Student: A tryptophan on a helix stands out at this site on (2E)-enoyl-[ACP] glycyltransferase from Streptomyces coeruleorubidus. How does the starting nanobody meet it?

The target is: MTDEALLTQVLMPYKDHCKYLRSAVVTETDGRASARCEFEIPESCYIDDTGHLNSVEVNICYNQMMYYLVAKSVKEGLGTGFESWTLEDFWKHQLPDILIARFSSNFRRPVNPRVFSGEMEFRSVTRRAPAGGSPFVHADTAFRYWDADAGRCDGEATLAFVNVP

The nanobody starts as: QVQLVESGGGLVQAGGSLRLSCAASGFTSSIIIMAWFRRAPGKEREFVAAILVNGDKPFYTDSVKGRFTISRDHAKNTVSLQMNSLRPEDTAVYYCAAAKIPTLESEEYDYWGQGTRVTVSA

Modelled complex:
């Protein structure tokens, strides 16, 4: 079940016409958290309608899905690498300190942006505490999107969580 | 240990303007959102406007959109509410508030000022 209050809070920084994540279920398998999500993009936020999910929209949806997954994992104590965080930590760090260091996507078959599904999972999470520097967390993730008509997009992203507790 | 102090209230004629100010002091690093709520005579406290401290995104109740503007001065830790085109219905005590989570629900705000009175005469 989607944590509706948490979803609302995670999406508050987004402009109303750019809130695409509609629902998310977070689960943990083998110590790794994942999210299964539903999305709706009634119209593009920045360009005329292209008729398919474009690379900008893939990134926006990943960003919203990723924030929810991290926030929910912190709230429920799921997944490794976030054991020292509280939700108050998450709210402080959400915008300035969760960075996408690398992002790649493969558009296999056009995805209907009006209504589609997605999921992501953490593949590895590494906490580093360098001498003379602040601790950070480095995470590899995978994601995918699909629709009812065999549309498919998939990819990977590397995250850096800086200034962590 | 966060203290919020409002100023700028007063009496103004309908159609006029006022600027409210809220100074935050103390241990403010945990504040995520700051807001103005108001309480009119005989009514319950209601949300007016809020601003997220990261990115300065504003939120407004429908009745004030286009008339009120919320803003922050980051250097002074001050939140302001510019109120234009004031109406008698805007008469209320205005409270500055702050929360440690992103919320517009008054029950979830952790810190409150004492309030500043705004009276709008017909």
């Amino acid at each position: 079940m989607t944590d509706e209050a948490l979803l609302t809070q995670v999406l508050m920084p987004y402009k109303d016409h750019c809130k695409y994540l509609r629902s998310a279920v977070v689960t943990e398998t083998d110590g790794r958290a994942s999210a299964r999500c539903e999305f709706e993009i009634p119209e593009s936020c920045y360009i005329d309608d292209t008729g398919h999910l474009n690379s900008v929209e893939v990134n926006i949806c990943y960003n919203q899905m990723m924030y929810y997954l991290v926030a929910k994992s912190v709230k429920e104590g799921l997944g490794t690498g976030f054991e020292s965080w509280t939700l108050e930590d998450f709210w402080k760090h959400q915008l300035p300190d969760i960075l996408i260091a690398r992002f790649s996507s493969n558009f296999r078959r056009p995805v209907n942006p009006r209504v589609f599904s997605g999921e992501m999972e953490f593949r590895s999470v590494t906490r580093r505490a360098p001498a003379g520097g602040s601790p950070f967390v480095h995470a590899d993730t995978a994601f995918r999107y699909w629709d009812a008509d065999a549309g498919r997009c998939d990819g990977e992203a590397t995250l850096a969580f800086v200034n962590v507790p | 240990q966060v203290q919020l102090v409002e100023s700028g209230g007063g009496l103004v004629q309908a159609g006029g303007s006022l600027r409210l100010s809220c100074a935050a002091s103390g241990f403010t690093s945990s504040i995520i959102i700051m807001a103005w709520f108001r309480r009119a005579p005989g009514k319950e406290r209601e949300f007016v406007a809020a601003i997220l401290v990261n990115g300065d995104k504003p939120f407004y109740t429908d009745s004030v959109k286009g008339r009120f503007t919320i803003s922050r001065d980051h250097a002074k830790n001050t939140v302001s509410l510019q109120m234009n085109s004031l109406r008698p219905e805007d008469t209320a005590v205005y409270y500055c508030a702050a929360a440690k989570i992103p919320t517009l629900e008054s029950e979830e705000y952790d810190y409150w000022g004492q309030g500043t009175r705004v009276t709008v005469s017909a």

Tutor: Every structure and outcome here is computed, not measured. With each chain numbered sequentially, that tryptophan is target Trp91, and binder Ile32, Ile101 and Pro102 lie against it. Binder Phe59, Pro102 and Leu104 gather around target Met12.

Student: What does Lys57Trp do in CDR2? The binder's lysine hydrogen-bonds to the backbone of target Met12 and Tyr14, touches Pro13 and sits near the like charge of Lys19.

Tutor: Predicted affinity falls sharply, and the start remains the incumbent. The mutant has no reliable placement on the target. A bulky indole probably cannot fit where the slim lysine reaches the backbone.

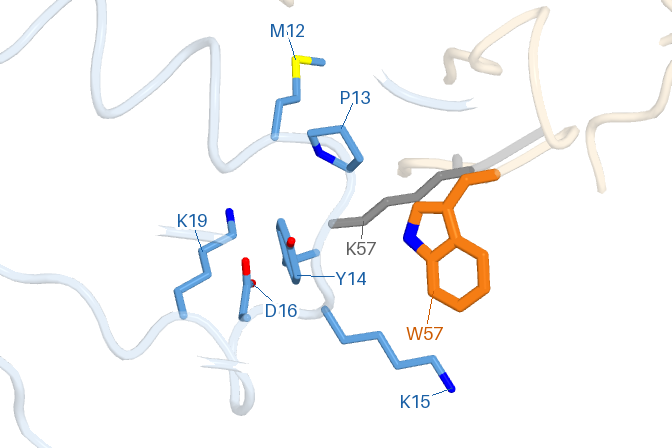
Lys57Trp is shown by target Met12 to Asp16 and Lys19, with the old side chain gray, the new one orange and target residues blue. The close-ups each come from a single predicted structure, whose polar contacts are dashed; the text follows the consensus of the predictions, so the two can differ.

Student: And Thr103Tyr in CDR3, where the threonine only grazes target Met12?

Tutor: It comes out far behind in the prediction and is dropped. No dependable binding arrangement emerges, so crowding by the larger ring is only a guess.

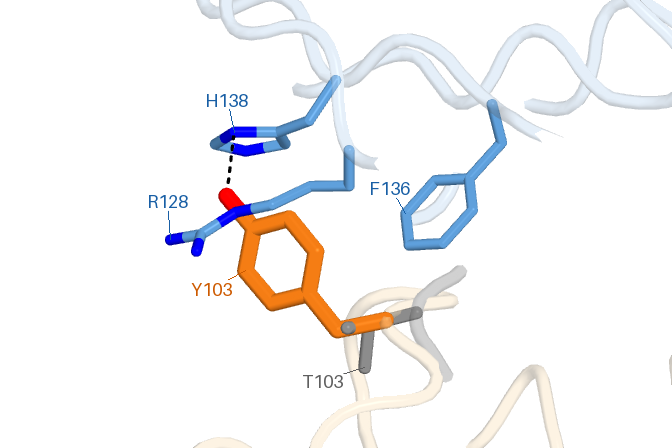
Thr103Tyr is shown with target Arg128, Phe136 and His138, the old binder laid onto the new pose.

Student: Binder Lys100 in CDR3 rests against target Glu88 and forms a salt bridge with it. What about Lys100Arg?

Tutor: Predicted affinity is about level, so lysine stays. Arginine keeps the bridge, suggesting that either positive group serves. Binder Lys57 also gains a bridge to target Asp16, without evident benefit.

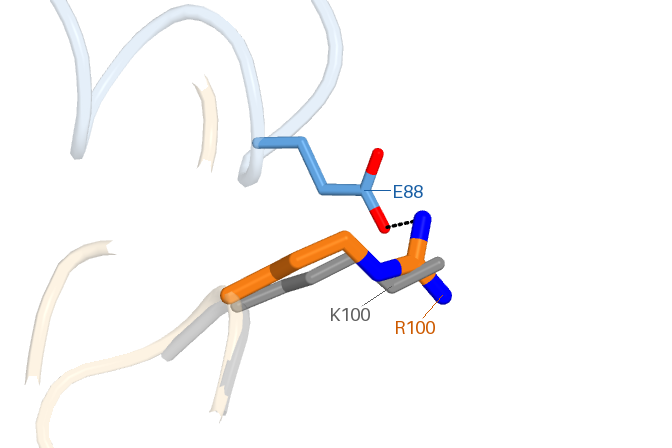
Lys100Arg is shown with target Glu88.

Student: Suppose Lys57Arg accompanies Lys100Arg, changing both the lysine at the target's backbone and the one at its Glu88?

Tutor: The pair ties with the incumbent in silico and is not kept. Arg57 bonds to the backbone of target Pro13 and Tyr14 and leans on Lys15, while Arg100 holds the bridge. Binder Leu104 leaves target Met12. This looks like an exchange of comparable contacts.

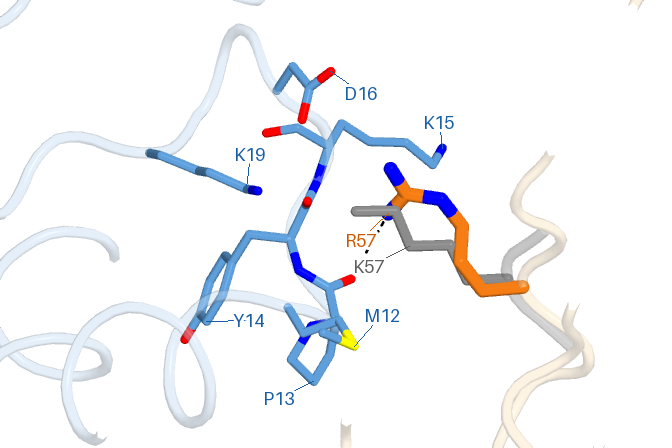
Lys57Arg is shown with target Met12 to Asp16 and Lys19.

Student: Binder Asn54 in CDR2 just brushes target Trp91, Lys92, Leu95 and Pro96. How does Asn54Arg fare?

Tutor: It outperforms the start in silico and becomes the incumbent. Arg54 settles against Leu95 and Pro96. Both are nonpolar, so the gain probably comes from arginine's reach and the hydrocarbon stretch of its side chain.

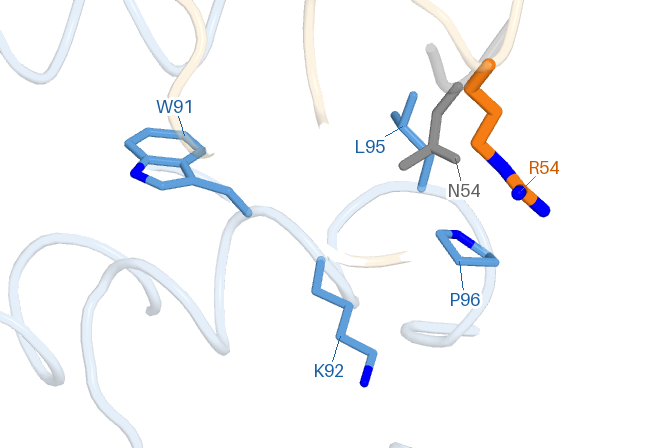
Asn54Arg is shown with target Trp91, Lys92, Leu95 and Pro96.

Student: On that background, what does Lys57Arg do alone, replacing the lysine bonded to target Met12 and Tyr14?

Tutor: The prediction hardly moves, and the incumbent stands. Arginine again bonds to target Pro13 and Tyr14 and meets Lys15. Binder Leu52 loses target Pro13, and binder Lys100 loses its salt bridge. Either long hydrogen-bond donor seems to suit this loop.

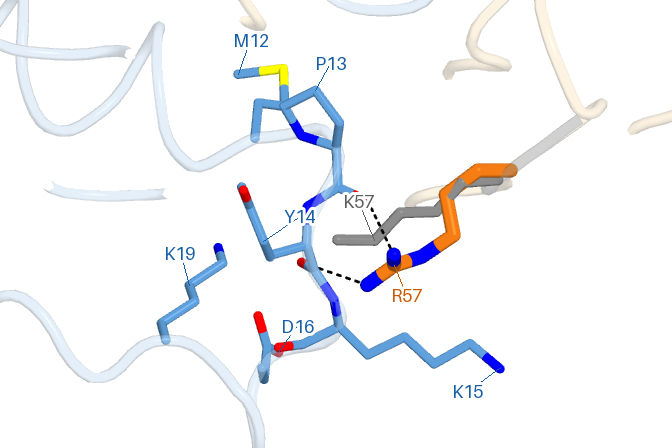
Lys57Arg is shown beside target Met12 to Asp16 and Lys19.

Student: What about Lys57Met with Pro102Thr? The lysine holds those backbone bonds, and the CDR3 proline nestles among target Gln9, Met12 and Trp91.

Tutor: This mutant underperforms badly in silico and is discarded, with no trustworthy pose to inspect. Methionine's side chain cannot donate hydrogen bonds, and threonine lacks proline's rigid ring. Either loss could be responsible.

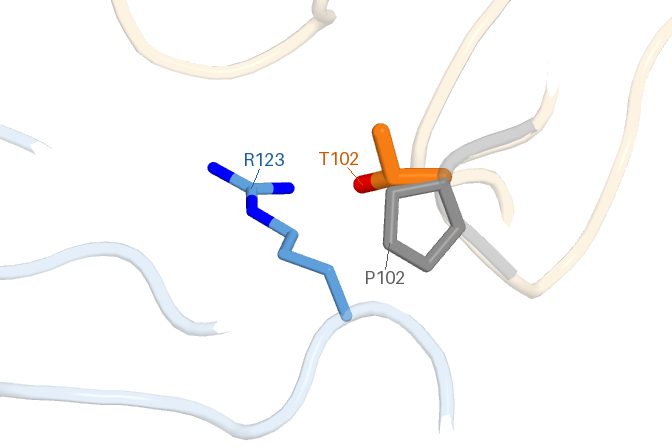
Pro102Thr is shown with target Arg123, the old binder laid onto the new pose.

Student: Neither binder Gly55 in CDR2 nor Ser106 in CDR3 has a lasting target contact. What follows from Gly55Ser with Ser106Glu?

Tutor: Predicted affinity falls, so neither is kept. The new residues also stay clear of the target, yet binder Leu52 and Lys57 both lose target Pro13. Replacing glycine might reshape CDR2, but the edits' effects cannot be separated.

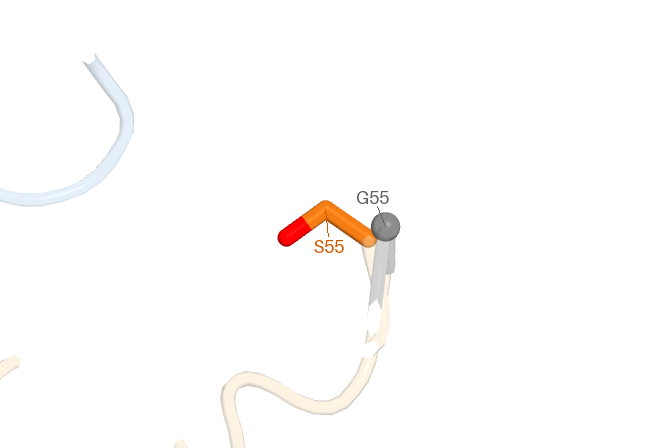
Gly55Ser is shown with no target residue close enough to draw.

Student: And Lys100His, at the binder's salt bridge to target Glu88?

Tutor: It comes out slightly behind in the prediction and is set aside. Histidine touches Glu88 without the bridge, plausibly because it is shorter and mostly uncharged. Binder Leu52 and Lys57 lose target Pro13 here too.

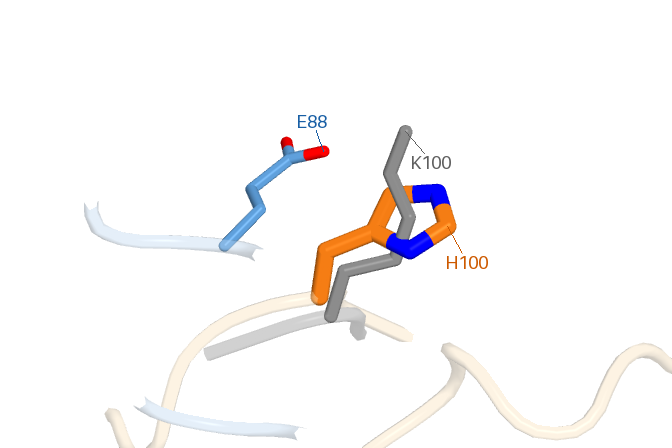
Lys100His is shown with target Glu88.

Student: What if Lys57Arg, at the target's backbone, comes with Ile101Ala? That CDR3 isoleucine lies against target Trp91.

Tutor: Predicted affinity rises, and both edits enter the incumbent. Ala101 still meets Trp91, and Arg57 contacts target Pro13, Tyr14 and Lys15, while binder Leu52 loses Pro13. Since Lys57Arg alone is neutral on the same background, Ile101Ala probably makes the difference. A methyl group may fit against the indole more comfortably than a branched chain.

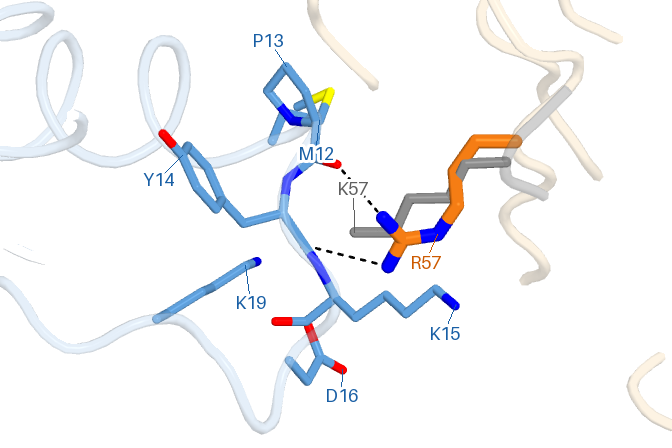
Lys57Arg is shown near target Met12 to Asp16 and Lys19.

Student: With alanine next door, how does Lys100Arg do in place of the lysine paired with target Glu88?

Tutor: It draws level in the prediction, and lysine is retained. Arginine preserves the contact and the bridge, so the two again seem interchangeable. Binder Arg57 adds a bond to target Met12's backbone and a bridge to Asp16, with no clear payoff.

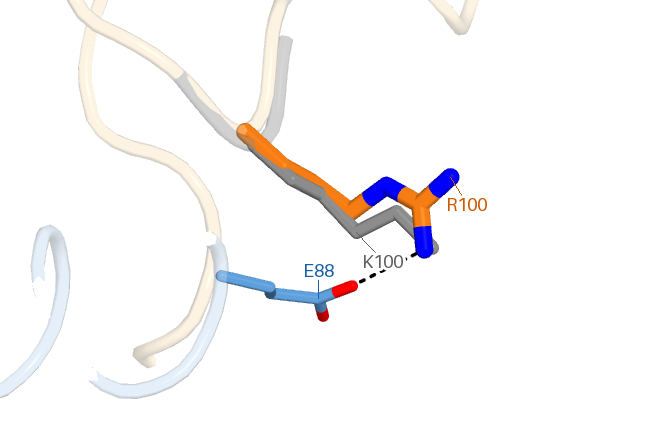
Lys100Arg is shown beside target Glu88.

Student: Binder Asp110 in CDR3 makes no persistent contact with the target. What does Asp110Asn do?

Tutor: It edges ahead in the prediction and is carried forward. Asn110 makes no stable contact either, though binder Arg57 gains a bond to target Met12's backbone. Removing a negative charge might ease repulsion from target Glu88, but the contacts do not settle the reason.

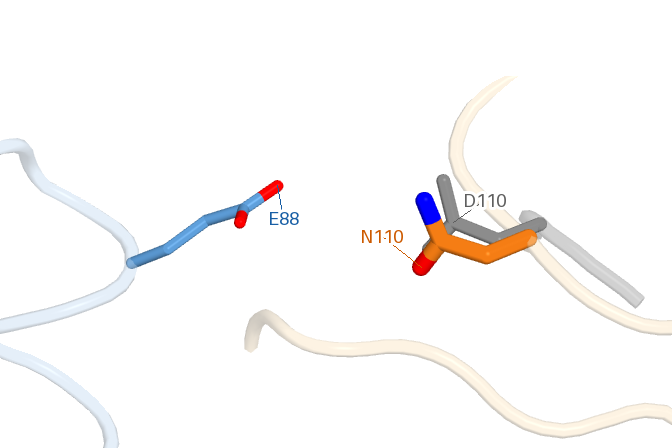
Asp110Asn is shown with target Glu88.

Student: Binder Leu52 in CDR2 now rests on target Met12. What about Leu52Ile?

Tutor: The mutant underperforms in silico, so leucine stays. Isoleucine still touches Met12, and hydrogen bonds even appear from binder Ser29 to target Lys92 and from binder Glu108 to target Gln9. The contacts do not explain the loss, though branching nearer the backbone may fit less well.

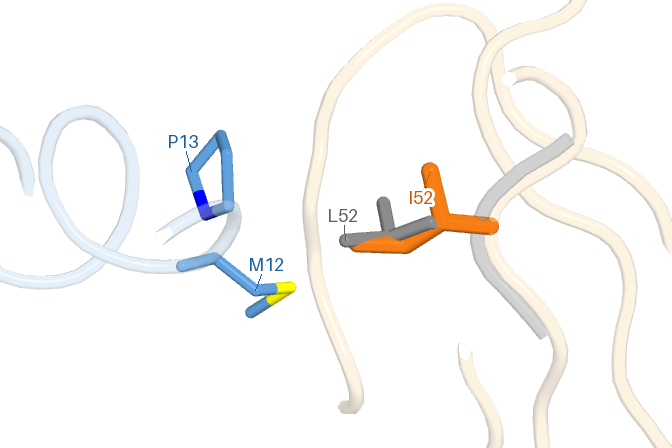
Leu52Ile is shown with target Met12 and Pro13.

Student: How about Ser29Asp with Arg57Ser? The CDR1 serine skims target Lys92. The arginine bonds to the backbone of target Met12, Pro13 and Tyr14, touches Lys15 and bridges to Asp16.

Tutor: Predicted affinity is essentially unchanged, and the incumbent holds. Asp29 lies against Lys92 in a salt bridge, Ser57 only grazes Pro13 and Lys15, and binder Leu52 regains Pro13. The new charge pair may offset what the shorter side chain gives up.

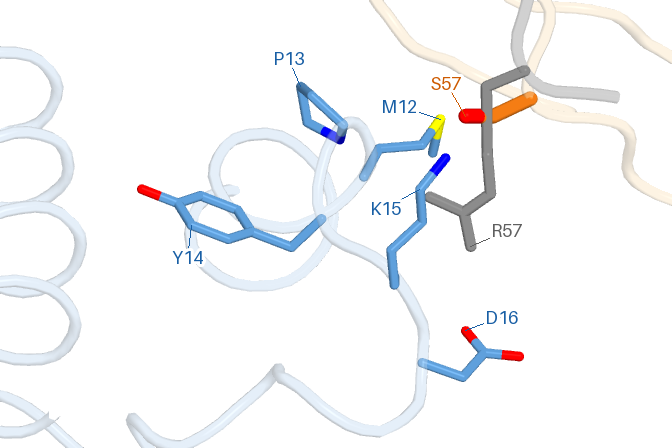
Arg57Ser is shown with target Met12 to Asp16.

Student: And Ser29Asp with Arg57Lys, starting from those same contacts?

Tutor: This pair slightly outperforms the incumbent in silico and replaces it. Asp29 bridges to target Lys92, and Lys57 bonds to the backbone of target Met12 and Tyr14, despite nearby Lys19. Comparison with the serine mutant suggests a modest benefit from keeping backbone bonds alongside the new bridge, though Ser29Asp is not tested alone.

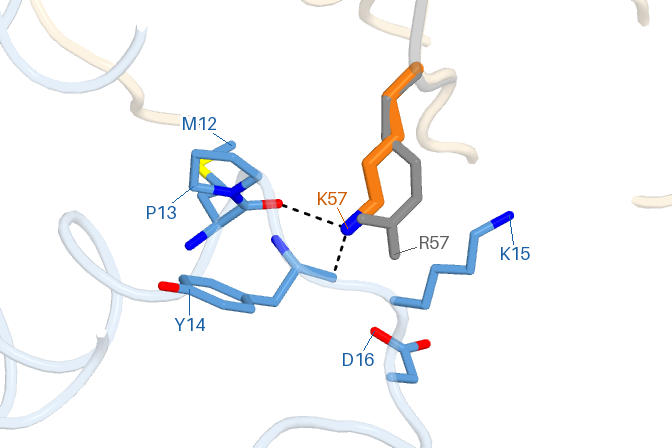
Arg57Lys is shown with target Met12 to Asp16.

Student: What comes of Arg54Val with Glu108Leu? The arginine lies across target Leu95 and Pro96, and the CDR3 glutamate scarcely reaches target Gln9.

Tutor: Predicted affinity falls, and both edits are rejected. Val54 touches only Leu95, and Leu108 has no regular partner. Binder Ile32 regains target Lys92 and binder Lys100 its bridge, but these do not compensate. Lost reach at position 54 is a plausible cause, although either edit could contribute.

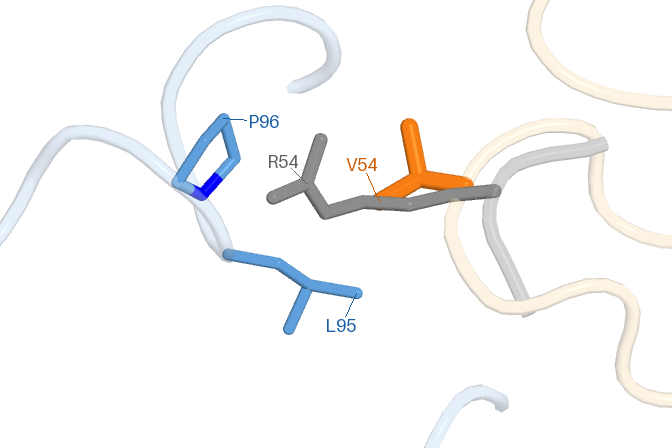
Arg54Val is shown with target Leu95 and Pro96.

Student: Which design is best overall?

Tutor: It carries Ser29Asp, Asn54Arg, Ile101Ala and Asp110Asn, with position 57 back at lysine. It comes out far ahead of the start in the prediction, with a confidently modelled interface.

Its sequence is: QVQLVESGGGLVQAGGSLRLSCAASGFTDSIIIMAWFRRAPGKEREFVAAILVRGDKPFYTDSVKGRFTISRDHAKNTVSLQMNSLRPEDTAVYYCAAAKAPTLESEEYNYWGQGTRVTVSA

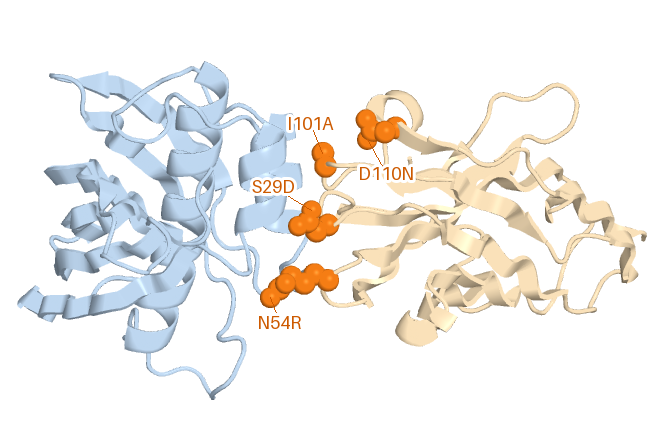
The whole final complex shows the target in pale blue and the binder in pale orange, with side chains that differ from the start as orange spheres.

Student: So what does this target want from a binder?

Tutor: The predictions favor a snug nonpolar center. Binder Ile32, Ala101 and Pro102 cover target Trp91, while binder Leu52, Phe59 and Pro102 cover target Met12. The proline's backbone also bonds to target Gln9. Small appears to suit position 101, and leucine is preferred to isoleucine at 52.

Around that center, they favor a long side chain at binder 54 that reaches target Leu95 and Pro96, and lysine or arginine at 57 to bond with the target's backbone, though serine is tolerated alongside Asp29. Lysine or arginine at binder 100 suits target Glu88. An aspartate at 29 facing target Lys92 may help, and a neutral asparagine at 110 helps slightly.

They argue most strongly against tryptophan at 57, tyrosine at 103 and Lys57Met combined with Pro102Thr. They also disfavor Gly55Ser with Ser106Glu, Arg54Val with Glu108Leu and, mildly, histidine at 100.